# A minibinder for a Rufibacter lipocalin family protein

Target, a lipocalin family protein from Rufibacter sp. LB8 (possibly one domain of it): MKKNYLFLLLTAFALVFSACGDDDDDEDDDVKTSNIEGRWQMTAFTLSVGTNTADMLEGEDVIFEFKNGKATIYNEGVPDDPAPYTISGDKITIKPTDGSPAQTWTIDSVSSTSLKLSFIVSGGGQTGTYRMTFRKL

Starting binder, 68 residues: RGVFADILDDFFSSGNLTEEDKSQIAYLTYNIVEFLERRGRDEEVADVMDWLRDHPDVYRLYLRYANQ

Backbone model:
Amino acid sequence: MKKNYLFLLLTAFALVFSACGDDDDDEDDDVKTSNIEGRWQMTAFTLSVGTNTADMLEGEDVIFEFKNGKATIYNEGVPDDPAPYTISGDKITIKPTDGSPAQTWTIDSVSSTSLKLSFIVSGGGQTGTYRMTFRKL
Amino acid sequence: RGVFADILDDFFSSGNLTEEDKSQIAYLTYNIVEFLERRGRDEEVADVMDWLRDHPDVYRLYLRYANQ
């Protein structure tokens, strides 16, 4: 069984803290859908809460591949099981096939060379923000 | 102290946590420790374990996850 410990920790935070609801920016953007396909080298992955920022990547080689309606995550060259993804507005939803909860990320920006995703969690009067940045391969 | 212990303090410090909240925090803490252990970040693991010792109601629940 392949394990993606980055997403295990994300899932744990999402279960403990309510994800923030709707962002106020709805973009109907077919260009974003076509731009996301391909292979993306993760260059940063952080969690920020208040003044604290945790480095979740710490030099690991993580690649996201979006192809044929599936997202595949490579950790140090080892792929997880491909998971269906959908895009609606500025949201991308990845639904793992192993019974893990679906993950919805906000697409903060996407171009032919760059992808930025975020996910906001709230709990205990605090807000946490996950951020992932990528360079196109 | 490691940033994950600081993050746990930020979320747990409300003082009005239900038993469900404590169970969810225990699950979160279990996953933080797993994340750190697999990356060899032992000093940060020790900081999170210190945090658990200071919160015995959460630590009891954490042990349920760790023993599964």

The binder's first two helices lay across target strand residues such as Val49 and Ala54, the N-terminal segment, and a loop bearing Met56, Glu58 and Glu60. All structures and binding effects described here were computed, not measured. Each mutant was compared with the template, the best design up to that point.

## Helix 2 and the following loop

The first mutant changed binder Gln24, which rested on target Val16, to Phe. We'd expect its binding to be much stronger than the template's. The ring packed on target Ser122 and Gly123, while binder Asp21 gained a hydrogen bond to the Gly124 backbone. Glycine leaves the backbone exposed, which probably suited a flat ring. This became the template.

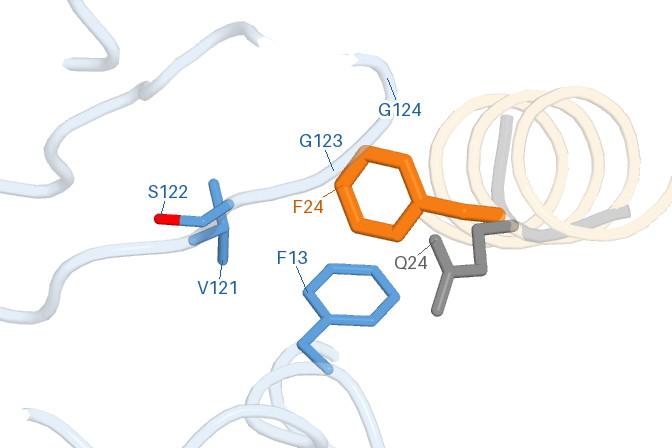
Gln24 to Phe near target Val121 to Gly124, with the old side chain gray, the new one orange and target residues blue. Only one of the repeated predictions is pictured each time, with dashes for its possible hydrogen bonds; the text counts only contacts that most of the models share.

Binder Phe35, which packed on target Tyr5, Leu9, Phe45 and Met56, was changed to Arg. With this substitution, the binder was expected to bind far less tightly. Arg35 formed a hydrogen bond to the Met56 backbone and a salt bridge with target Glu60, but these apparently could not replace the lost hydrophobic packing.

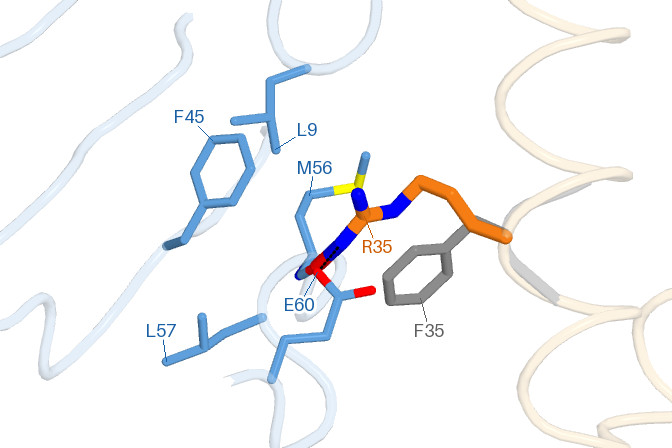
Phe35 to Arg, with target Phe45, Met56 and Glu60.

Next, binder Phe24, lying against target Ser122 and Gly123, became Arg. This form was predicted to perform far worse than the template. Arg24 turned to target Val16, as Gln had, and Asp21 lost its bond to Gly124, suggesting that the ring had held this end of the helix in place.

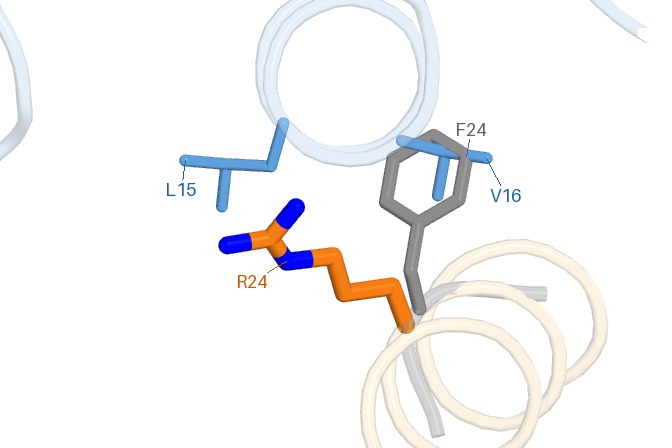
Phe24 to Arg, with target Leu15 and Val16.

Phe35 to Leu put an aliphatic side chain into the target's Tyr5, Leu9, Phe45 and Met56 cluster. For this mutant, we'd expect much weaker binding. Leu35 kept Tyr5 and Met56 but missed the other two, so hydrophobicity without the ring's reach seemed insufficient.

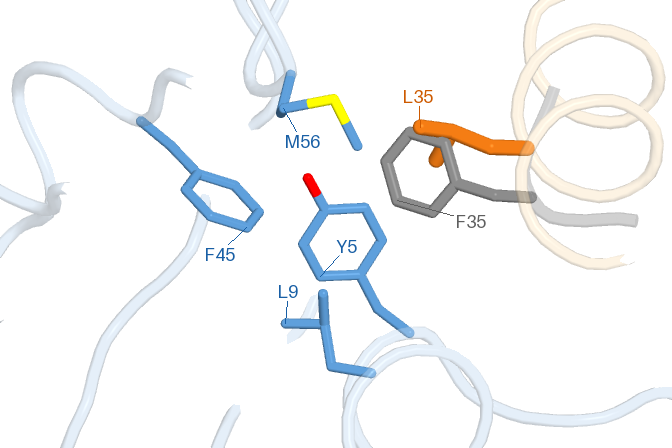
Phe35 to Leu, with target Tyr5, Leu9, Phe45 and Met56.

Binder Arg41, in the loop after helix 2, hydrogen-bonded to the target's Asp55 backbone and both packed and paired with Glu58. With Arg41 to Asn, the binder was expected to hold far less tightly. Asn41 made no lasting contact, probably being too short and lacking the charge. Binder Arg39 picked up Glu58, evidently without compensating.

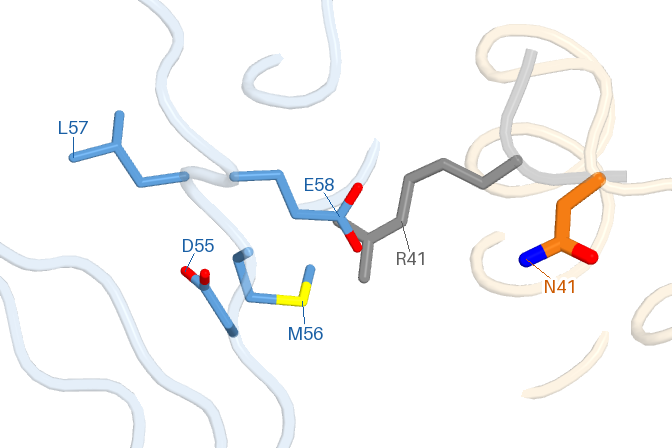
Arg41 to Asn, with target Asp55 to Glu58.

One mutant combined Phe24 to Arg, at target Ser122 and Gly123, with Leu36 to Phe, at a binder position without steady contact. Its predicted performance fell far below the template's. Arg24 only grazed target Leu15 and Val16, while Phe36 packed on Met56. Arg24 alone had already been costly, and Phe36 did not rescue it.

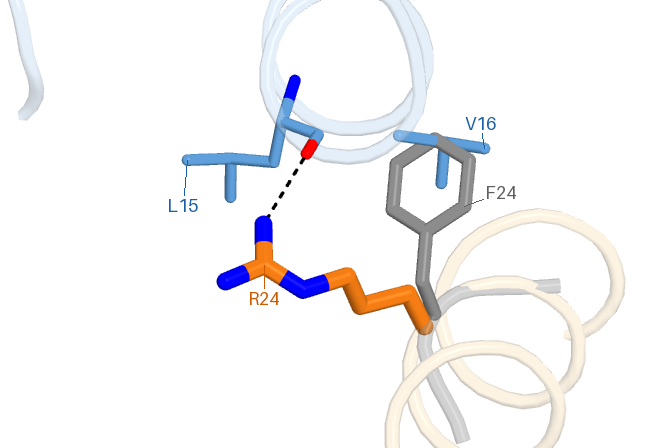
Phe24 to Arg in the double mutant, with target Leu15 and Val16.

Phe35 to Tyr, in the cluster around target Met56, came with Tyr65 to Phe in helix 4, which had no stable target contact. We'd expect this pair to strengthen binding. Tyr35 retained Tyr5, Phe45 and Met56 and added a hydrogen bond to the Met56 backbone, while Phe65 stayed off the interface. Combining a ring with that bond plausibly helped, although neither substitution was tested alone. Both entered the template.

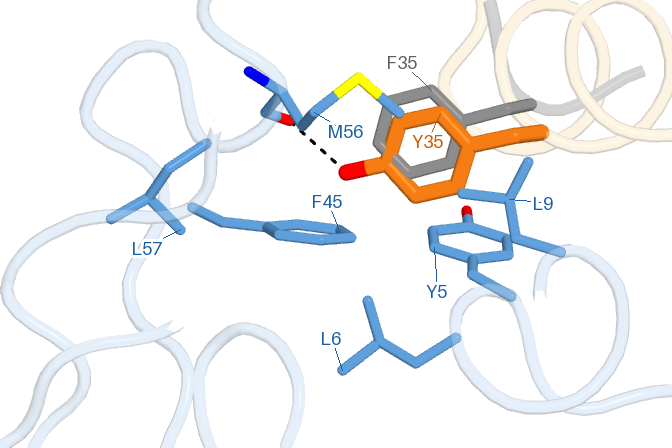
Phe35 to Tyr, with target Tyr5, Phe45 and Met56.

Leu28 to Ala shortened a binder residue that brushed target Tyr130. Alongside it, Arg41 to Tyr replaced the partner of target Glu58 and the Asp55 and Met56 backbone. The binder was expected to bind far less tightly, and no reliable pose emerged. Losing the arginine's charge would fit the Asn41 result, but Ala28 may also have contributed.

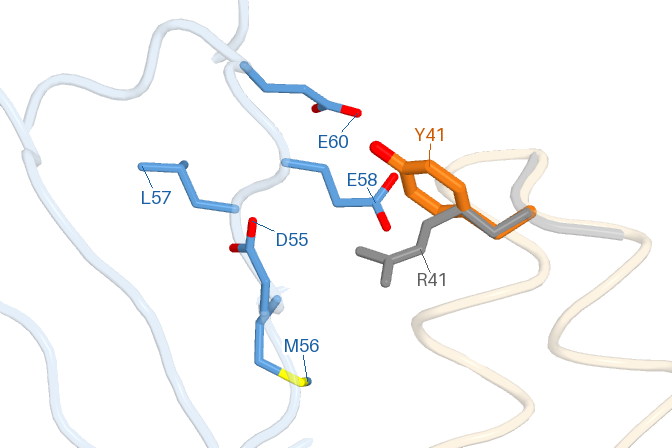
Arg41 to Tyr, laid onto the template's pose, with target Asp55, Met56 and Glu58.

## Helix 1 and its neighbor, helix 2

Binder Phe12, in helix 1, had no persistent target contact and was changed to Ala. This form was predicted to outperform the template. Ala12 made no contact either, and binder Ile7 and Ser14 each lost one, so the contacts did not explain the gain. The substitution was carried forward.

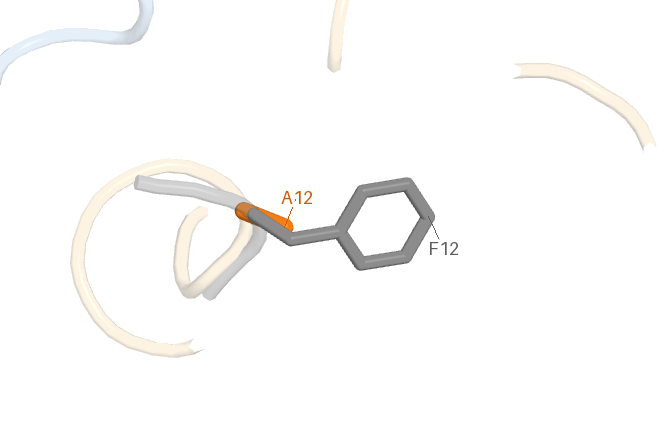
Phe12 to Ala, with no target residue close enough to draw.

Phe24 to Arg was tried on this template, where the ring covered target Val121, Ser122 and Gly123. We'd expect much weaker binding here too. Arg24 again settled on target Val16, apparently unable to take over the ring's packing on the strand.

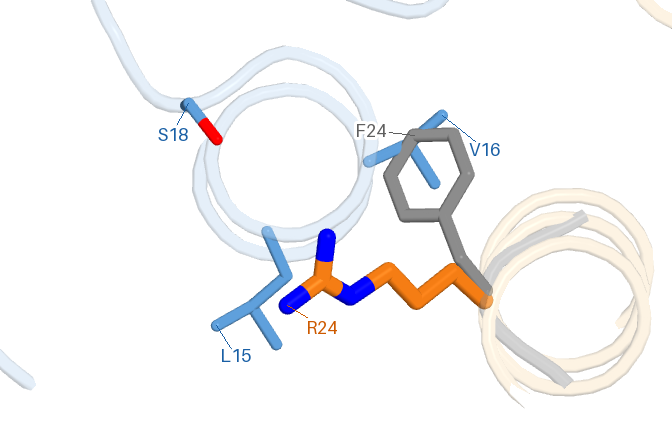
Phe24 to Arg, with target Leu15, Val16 and Ser18.

The same removal of the ring from that strand, Phe24 to Arg, was paired with Glu34 to Arg, at a binder position lacking steady contact. The mutant was expected to bind far less tightly. Arg24 met target Val16, Arg34 found no partner, and the pose shifted: binder Asp21 left Gly124, while Leu28 and Ile32 moved onto target Phe13. Arg24 was probably sufficient to explain the loss.

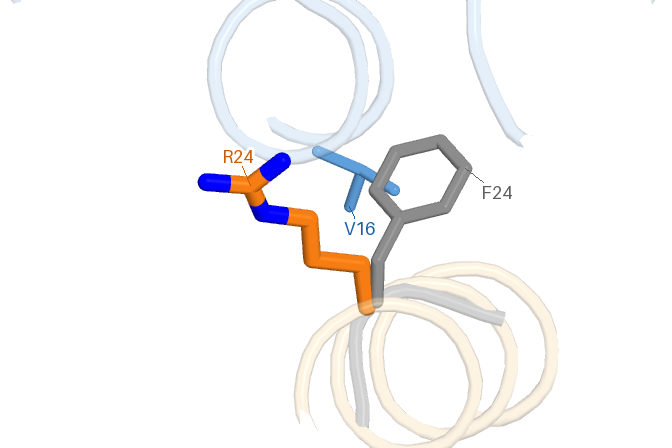
Phe24 to Arg in the mutant carrying Arg34, with target Val16.

Another mutant joined Phe24 to Arg, at the same strand, with Thr29 to Ala, also off the interface. It was modelled as performing far worse than the template. Ala29 made no steady contact, Arg24 lay on target Val16, and the binder again slid toward the target's N-terminal segment. Those replacement contacts seemed a poor exchange for the ones around Gly124.

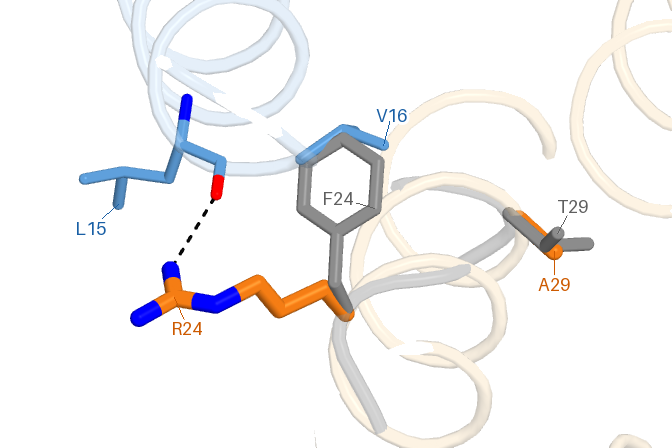
Phe24 to Arg with Thr29 to Ala, near target Leu15 and Val16.

## Around the acidic loop and N-terminal segment

Binder Glu44, in helix 3, sat near the like charge of target Glu58. For Glu44 to His, we'd expect binding on par with the template's. His44 hydrogen-bonded to Glu58, and binder Arg41 traded its backbone bond with Asp55 for one with Leu57. The repulsion may have cost little to begin with, and the template kept Glu44.

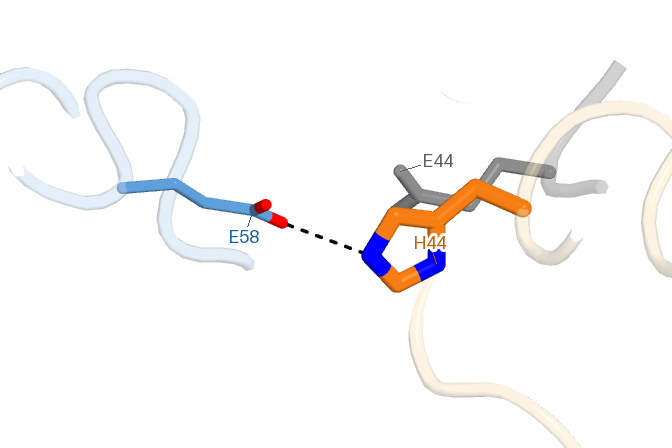
Glu44 to His, with target Glu58.

Binder Arg38 only skimmed target Lys2, Asn4, Tyr5 and Phe7. With Arg38 to Glu, the binder was expected to bind about as tightly. Glu38 packed on Tyr5, and the tolerated reversal suggested that charge mattered little at this edge. It was not adopted.

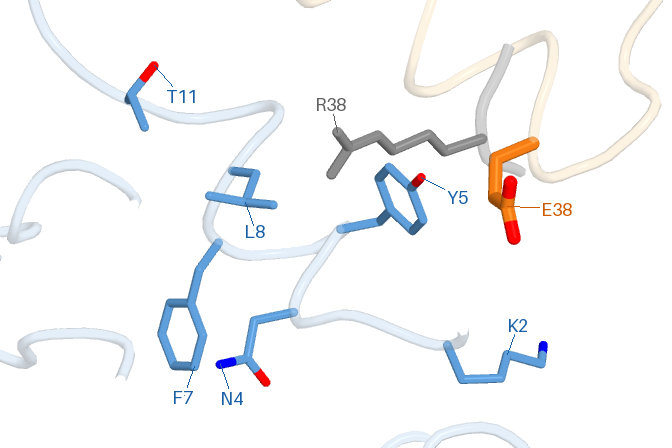
Arg38 to Glu, with target Lys2, Asn4, Tyr5 and Phe7.

## The Gly124 turn and adjoining strands

Leu17 to Tyr altered a binder loop residue that lightly touched target Gly124. This form was predicted to perform worse than the template. Tyr17 held no steady contact, although binder Ser14 regained a bond to the Gly124 backbone. These small changes offered no clear explanation.

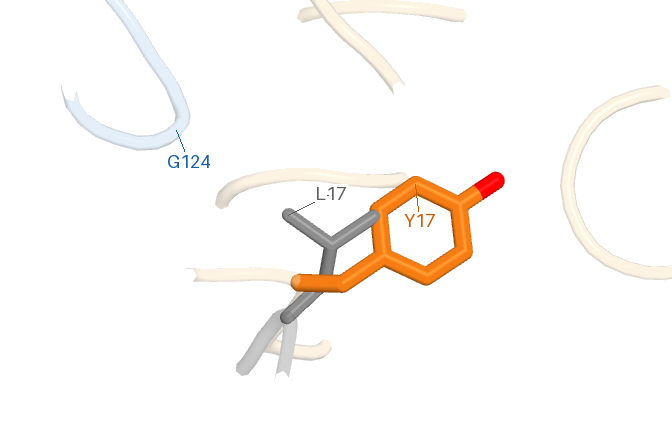
Leu17 to Tyr, with target Gly124.

Binder Phe11, packed on target Val49, Gln126 and Thr127, was changed to Leu. We'd expect weaker binding from this mutant. Leu11 kept the first two but lost Thr127, and binder Asp21 lost its Gly124 bond. The smaller side chain probably spanned these strands less well.

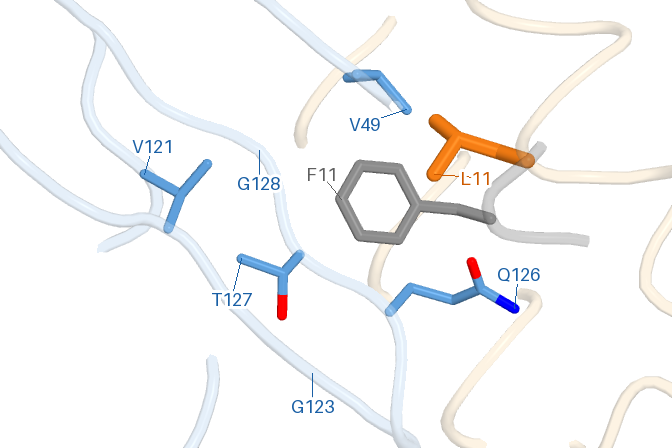
Phe11 to Leu, with target Val49, Gln126 and Thr127.

## The flanks of Tyr35

Glu34 to Arg and Leu36 to Phe changed both neighbors of binder Tyr35, neither of which had steadily touched the target. The binder was expected to bind far less tightly. Arg34 packed on target Leu8 and Phe36 on Met56, but Tyr35 lost Leu8 and Phe45. The larger neighbors may have displaced it, though their separate effects were unresolved.

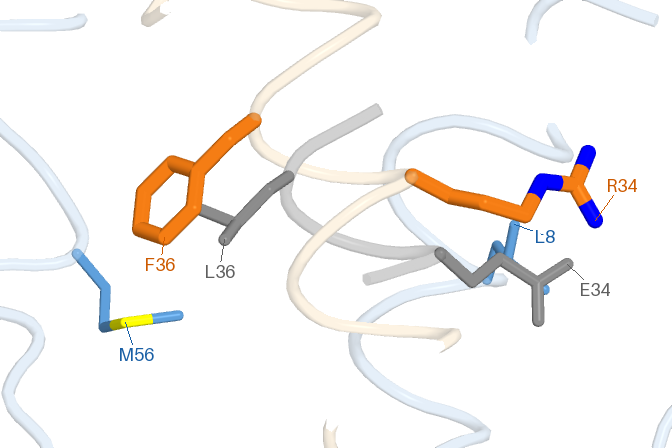
Glu34 to Arg and Leu36 to Phe, with target Leu8 and Met56.

Arg38 to Ala trimmed the binder side chain that skirted the target's N-terminal residues. Its predicted performance was about level with the template's. Ala38 just reached target Lys2, and Tyr35 lost Leu8 without evident cost. As with Glu38, the position appeared peripheral, and the template was unchanged.

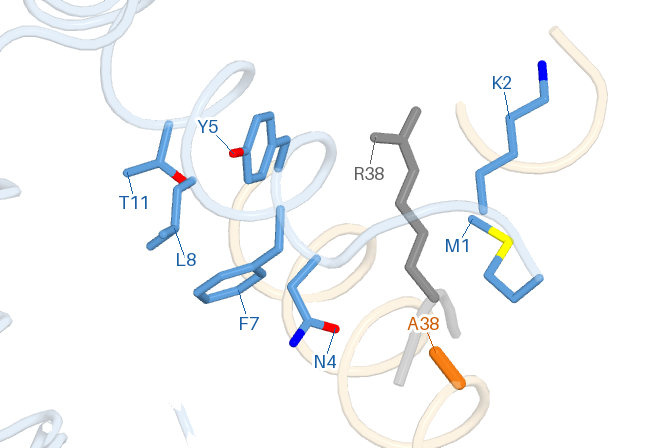
Arg38 to Ala, with target Lys2, Tyr5 and Leu8.

## What the target favored

The best design carried Phe12 to Ala, Gln24 to Phe, Phe35 to Tyr and Tyr65 to Phe. It had a confidently modelled interface and was predicted to bind far better than the starting binder.

Its sequence: RGVFADILDDFASSGNLTEEDKSFIAYLTYNIVEYLERRGRDEEVADVMDWLRDHPDVYRLYLRFANQ

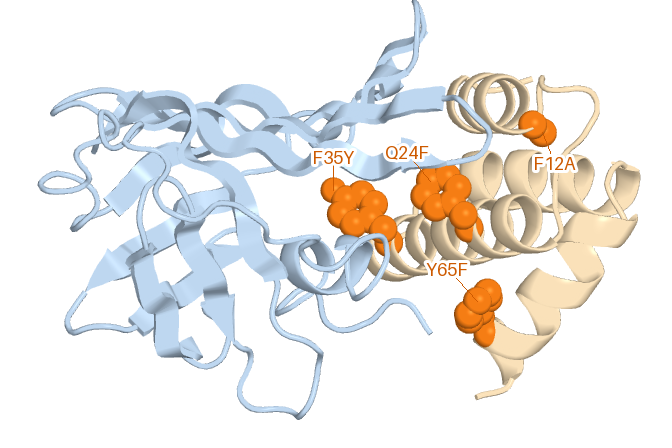
The final complex, with the target pale blue, the binder pale orange and side chains that differ from the start as orange spheres.

The predictions favored three aromatic anchors on the binder: Phe24 on target Val121 to Gly123, Phe11 across Val49, Gln126 and Thr127, and a ring at 35 against Phe45 and Met56. Tyr was preferred at 35, though only tested together with Phe65. They also favored the long, positive Arg41, which reached target Glu58 and the nearby backbone. Binder Val3, Phe4, Ile7, Asp10, Asp21 and Arg39 supplied further contacts but were never varied.

Away from the interface, Ala was favored over Phe at binder position 12, while positions 38 and 44 tolerated the substitutions tried. The predictions argued against Arg at 24 or 35, Leu at 11 or 35, Tyr at 17, replacing Arg41, and enlarging both neighbors of Tyr35 together. New contacts did not make up for a lost anchor.